Q: The target is a DUF86 domain-containing protein from Aquificota: MTNSLLFLEDMLFRTLSKEIEERHREVLALYSHDLEITNIANSIKRLCDHIFEIYKGIPDPSRKLDENLYSTLYYLLKDMSITLYDLTIAEGEQLYYVISSAYQKLNGAANLLERLML

The starting nanobody is: QVQLQESGGGLVQPGGSLRLSCAASGFTISGLAMYWVRQAPEKGLEWVSTIIYYGDRTYYKDSVKGRFTVSRDNAKNTLYLQMNSLKPEDAAQYYCATEKSPSSYSFYRGQGTQVTVSS

How does it sit?

A: The structures and outcomes here are all computed predictions, not measurements. Numbering runs sequentially along each chain. The nanobody lies against the target's helices, with framework residues V37, L45 and W47 covering a hydrophobic patch around target F7 and M11. CDR2 faces a charged stretch including target E19, R23 and E26, while CDR3 reaches target L8, L12, Y74 and K78.

Q: What does G55H/F107Y do?

A: G55 in CDR2 grazes target Y85, and F107 in CDR3 rests against target L8, E9 and L12. The mutant is less likely to bind, by the model, and cannot be placed reliably. Either larger side chain might crowd the interface.

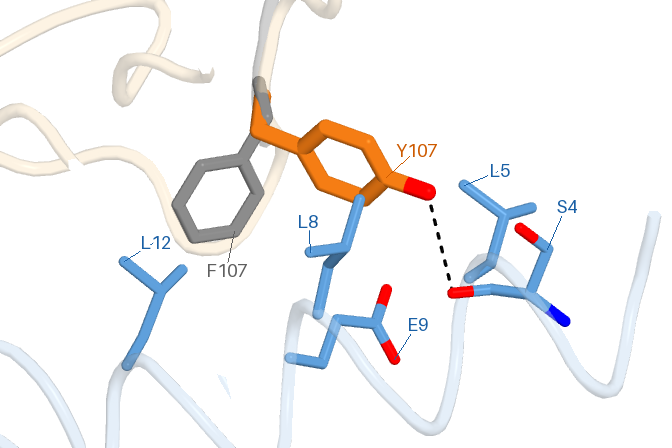
F107Y, with the old side chain gray, the new one orange, and target residues including L8, E9 and L12 blue. Here and below, any dashes link polar atoms that lie close in one sampled model; a bond that most other predictions lack is treated as absent in the text.

Q: And S103R?

A: S103 in CDR3 brushes target Y74 and Y75. The substitution is predicted to be tolerated, without gain, so the starting design remains the reference. Arginine hydrogen-bonds to target Y75, but binder Y59 loses its packing against target E19, perhaps offsetting that.

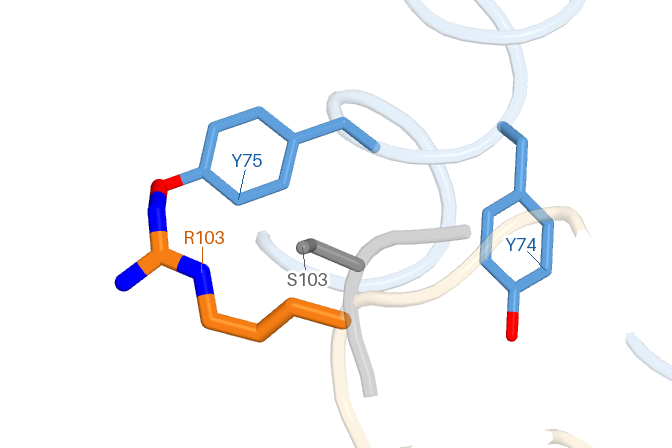
S103R beside target Y74 and Y75.

Q: What about R57D/Y59V in CDR2?

A: R57 forms salt bridges with target E19 and E26, while Y59 lies against target K18 and hydrogen-bonds to E19. The pair is predicted to be damaging, and no dependable pose emerges. Aspartate may repel the glutamates, and valine cannot supply tyrosine's hydrogen bond.

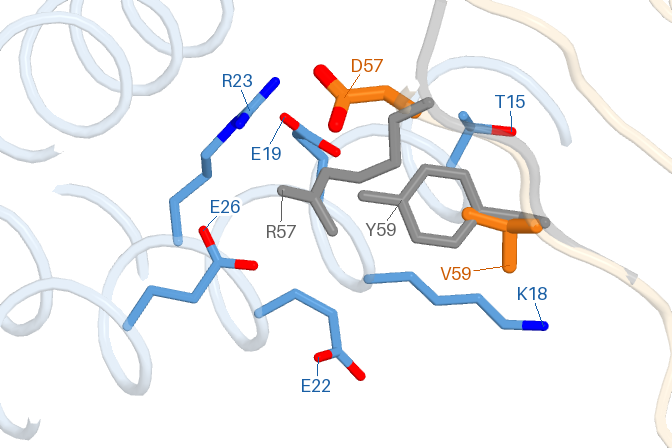
R57D/Y59V laid onto the reference pose, near target K18, E19 and E26.

Q: How does F107V fare?

A: F107 contacts target L8, E9 and L12. By the model, this mutant is far more likely to bind, and it becomes the reference. Valine keeps those partners, binder Y35 and V37 now reach target L8, and Y35 hydrogen-bonds to its backbone. The smaller side chain probably lets the surfaces settle closer.

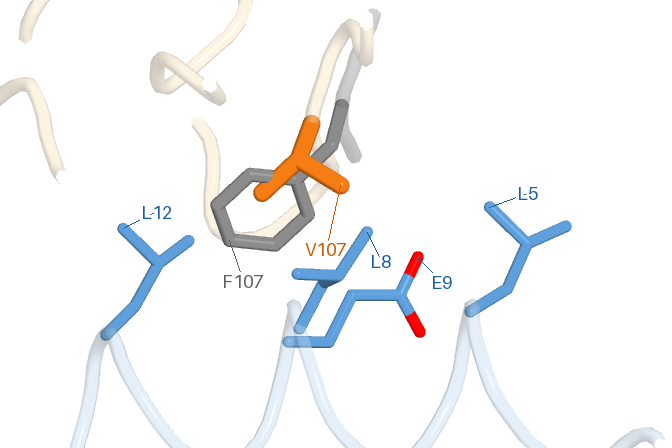
F107V among target L5, L8, E9 and L12.

Q: What happens with E99T?

A: E99 in CDR3 touches target L12, hydrogen-bonds to Y74 and forms a salt bridge with K78. Its replacement is predicted to be severely damaging, leaving no reliable pose. Threonine, shorter and uncharged, presumably cannot maintain those polar links.

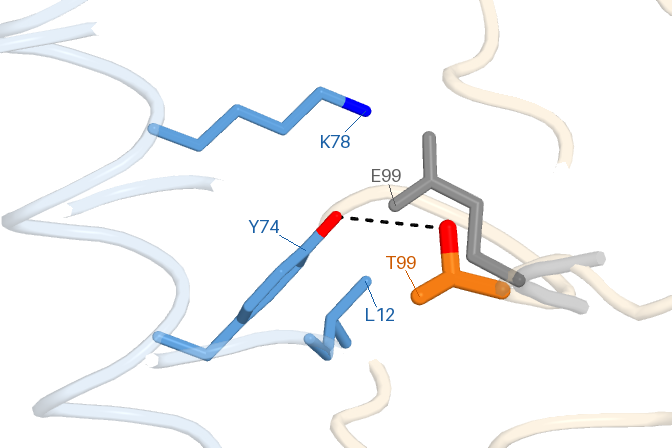
E99T with target L12, Y74 and K78.

Q: And Y59T?

A: Y59 lies along target K18 and E19, hydrogen-bonding to the latter. The model makes this mutant less likely to bind. Threonine only skims K18, and binder Y35 loses its hold on target L8, suggesting that tyrosine's reach helps seat the wider interface.

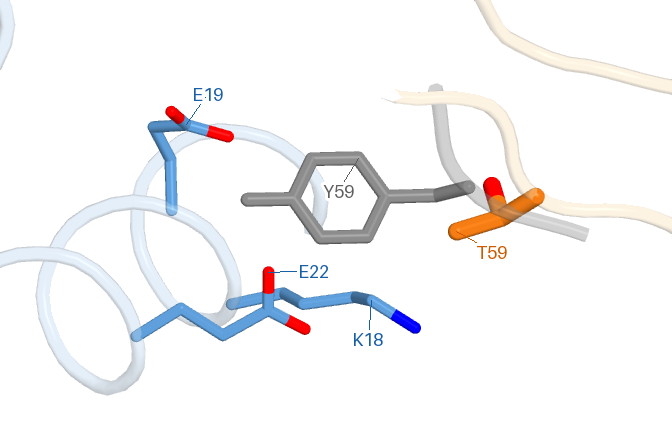
Y59T near target K18, E19 and E22.

Q: What does Y54I/R57E do?

A: Y54 in CDR2 rests on target I82 and Y85, its backbone hydrogen-bonding to R23. Binder R57 pairs with target E19 and E26. Binding is far less likely, by the model, and the placement is uncertain. Both mutants with an acid at 57 suffer, which suggests charge repulsion, though neither isolates it.

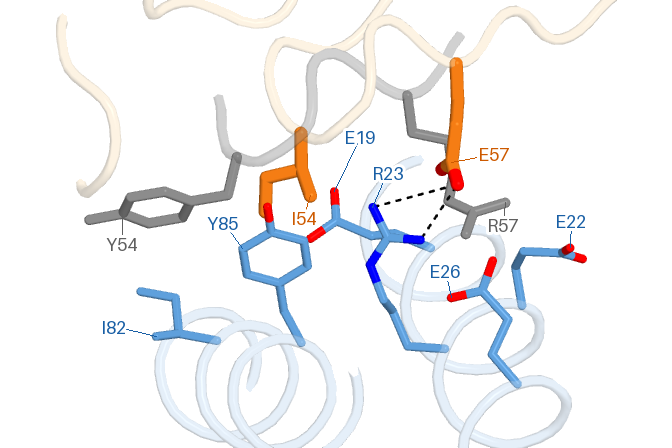
Y54I/R57E with target E19, R23, E26, I82 and Y85.

Q: How about Y54P/G55N?

A: Y54 contacts target R23, I82 and Y85, and G55 just reaches Y85. The prediction is neutral, so the reference stays. Both new residues touch Y85. Proline lacks the backbone hydrogen bond to R23, but N55 makes its own bond there, possibly compensating.

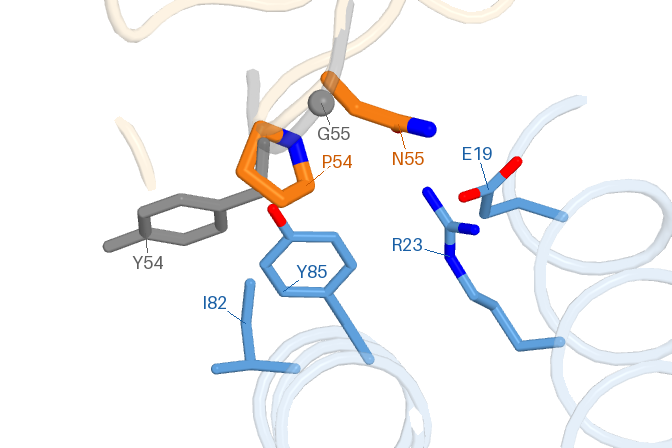
Y54P/G55N near target R23, I82 and Y85.

Q: And Y54L/S103Y?

A: Y54 has those same partners, while S103 lightly touches target Y74, Y75 and K78. This pair is predicted to be advantageous and joins F107V in the reference. L54 retains only Y85, but Y103 spreads across target Y75, K78, D79 and I82. Binder D56 gains a salt bridge to target R23, binder Y59 switches its hydrogen bond from target E19 to E22, and binder R57 loses its bridge to E19. The broader packing at 103 may drive the gain, though neither substitution is seen alone.

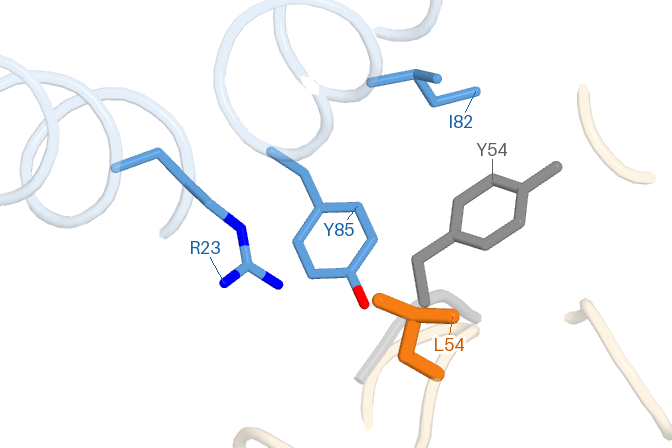
Y54L beside target R23, I82 and Y85.

Q: What about Y53R?

A: Y53 in CDR2 sits against target E19, K78 and I82. Arginine is predicted to be tolerated, leaving the reference unchanged. It keeps I82, forms a salt bridge with E19 and hydrogen-bonds to target S81, apparently an even trade for the aromatic packing.

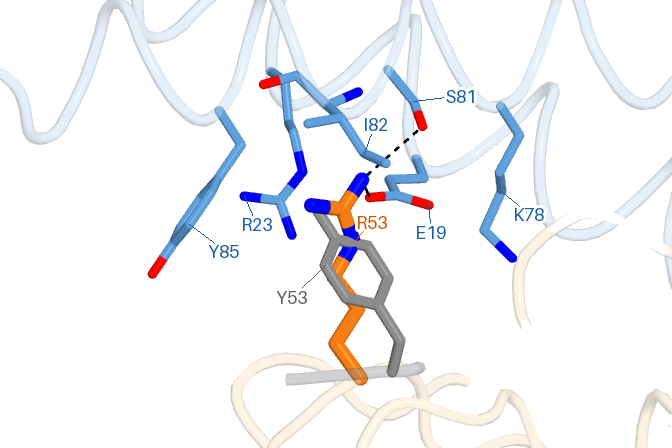
Y53R among target E19, K78, S81 and I82.

Q: How does I52N/R57K fare?

A: I52 in CDR2 touches target E19, and R57 now pairs with target E22 and E26, close to the like charge of R23. The mutant is more likely to bind, by the model, and both substitutions are carried forward. N52 hydrogen-bonds to E19, while K57 keeps both salt bridges and adds packing against E22 and R23. Binder Y59 also bonds to the backbone of target E19. A small polar residue plausibly suits this acidic surface, but either substitution could be responsible.

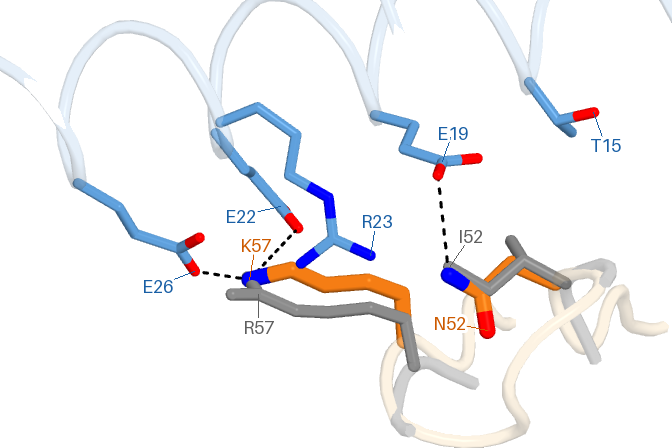
I52N/R57K facing target E19, E22, R23 and E26.

Q: And S104V/Y105R in CDR3?

A: S104 skims target L12 and Y74, and Y105 nestles among target E9, F13, Y70, S71 and Y74. Together the substitutions are predicted to be damaging. The pose shifts, V104 finds no steady partner, and R105 touches target L5 and E67 while pairing with E9. Binder P102 loses its backbone hydrogen bond to target K78. The new salt bridge seemingly cannot repay the lost contacts.

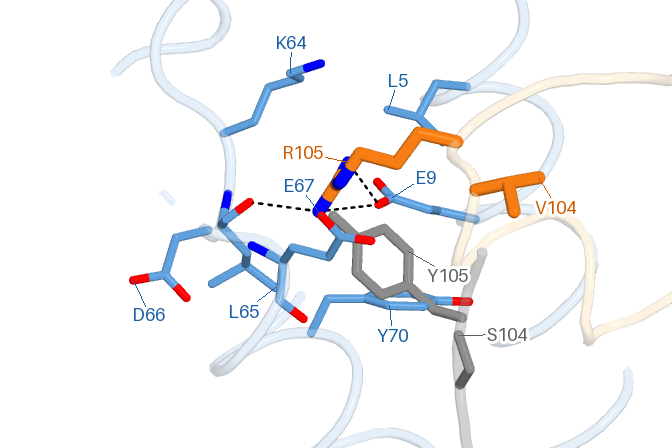
S104V/Y105R near target L5, E9 and E67, with the reference laid onto the mutant's pose.

Q: What happens with Y103R/Y105P?

A: Y103 covers target Y75, K78, D79 and I82, and Y105 occupies the patch just described. The model finds binding about equally likely, so the reference stands. R103 keeps Y75 and K78 and forms a salt bridge with D79, while P105 retains target F13, S71 and Y74. Covering these patches may matter more than having aromatic rings.

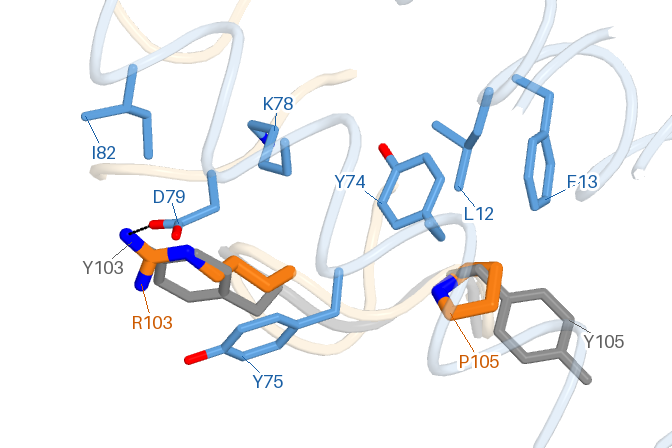
Y103R/Y105P with target F13, Y74, Y75, K78 and D79.

Q: How about N52F/K57Y?

A: N52 hydrogen-bonds to target E19, and K57 pairs with target E22 and E26. This mutant is far less likely to bind, by the model. F52 touches E19 without a hydrogen bond, and Y57 hydrogen-bonds to E26 but cannot form salt bridges. Aromatic bulk seems a poor replacement for matched polarity and charge.

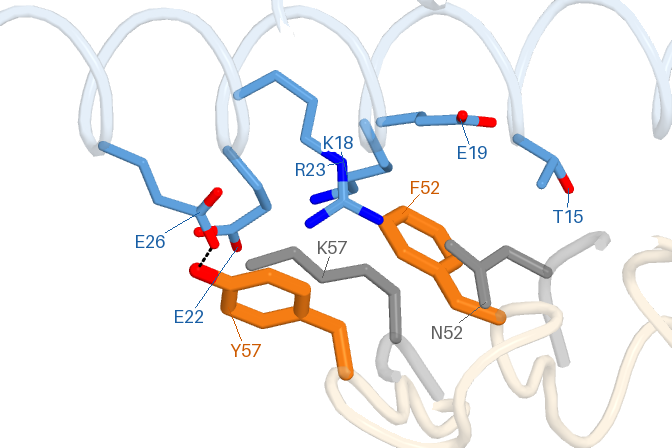
N52F/K57Y facing target E19, E22 and E26.

Q: And D56Q/Y59K?

A: D56 in CDR2 pairs with target R23, while Y59 lies along target K18, E19 and E22, hydrogen-bonding to the last two. The combination is predicted to be strongly damaging. Q56 has no stable contact, K59 offers only a salt bridge to E22, and binder N52 loses target E19. One new charge pair probably cannot replace that network.

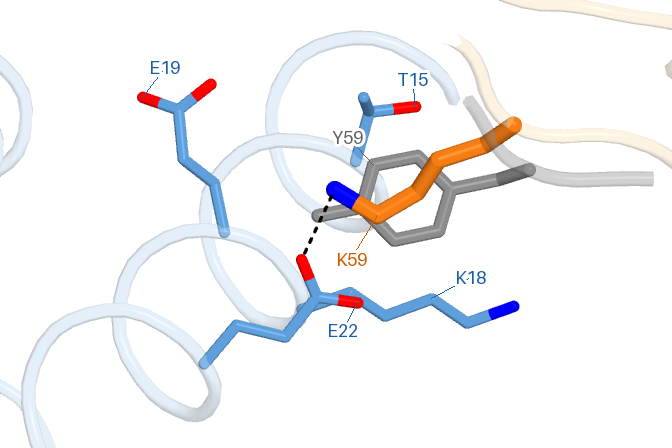
Y59K near target T15, K18, E19 and E22.

Q: What does D56E/Y103A do?

A: D56 bridges to target R23, and Y103 spans target Y75, K78, D79 and I82. By the model, binding becomes less likely. E56 preserves the salt bridge, whereas A103 reaches only Y75, so lost packing at 103 is the likelier cause, although it is not isolated.

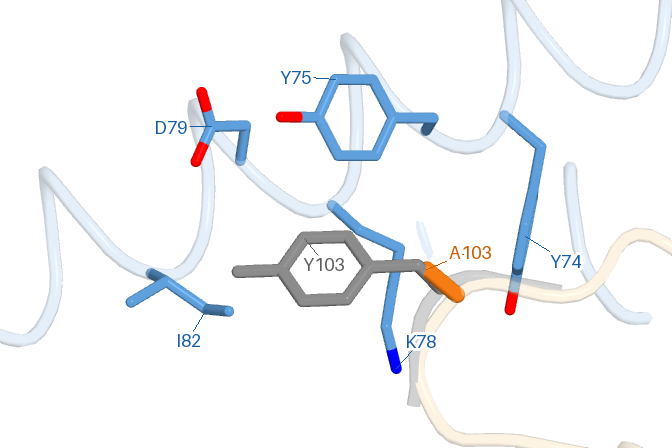
Y103A beside target Y75, K78, D79 and I82.

Q: Which design ranks highest overall?

A: The reference carrying I52N/Y54L/R57K/S103Y/F107V has a confidently modelled interface and is predicted to be far more likely to bind than the start. Its sequence is: QVQLQESGGGLVQPGGSLRLSCAASGFTISGLAMYWVRQAPEKGLEWVSTINYLGDKTYYKDSVKGRFTVSRDNAKNTLYLQMNSLKPEDAAQYYCATEKSPYSYSVYRGQGTQVTVSS

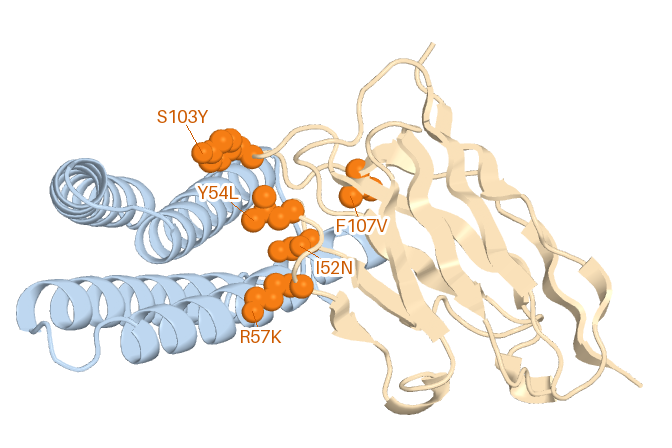
The whole complex, with the target pale blue, the binder pale orange and side chains that differ from the start as orange spheres.

Q: What does this target want from a binder?

A: The predictions favor close hydrophobic packing around target F7, L8, M11 and L12, supplied by binder Y35, V37, W47 and a compact valine at 107. Single substitutions also support keeping E99 against target Y74 and K78, and Y59 along target K18 to E22.

Paired substitutions point, less certainly, to a positive residue at 57 for target E22 and E26, a small hydrogen-bonding residue at 52 for target E19, and an acid at 56 for target R23. They also favor broad contact from 103 around target Y75 and K78, and a residue at 105 that stays against target F13, S71 and Y74. Binder positions 53 and 54 appear more forgiving. The predictions argue against acids at 57, aromatics at 52 and 57 together, a bulky ring at 107, and shortened side chains at 59 or 99.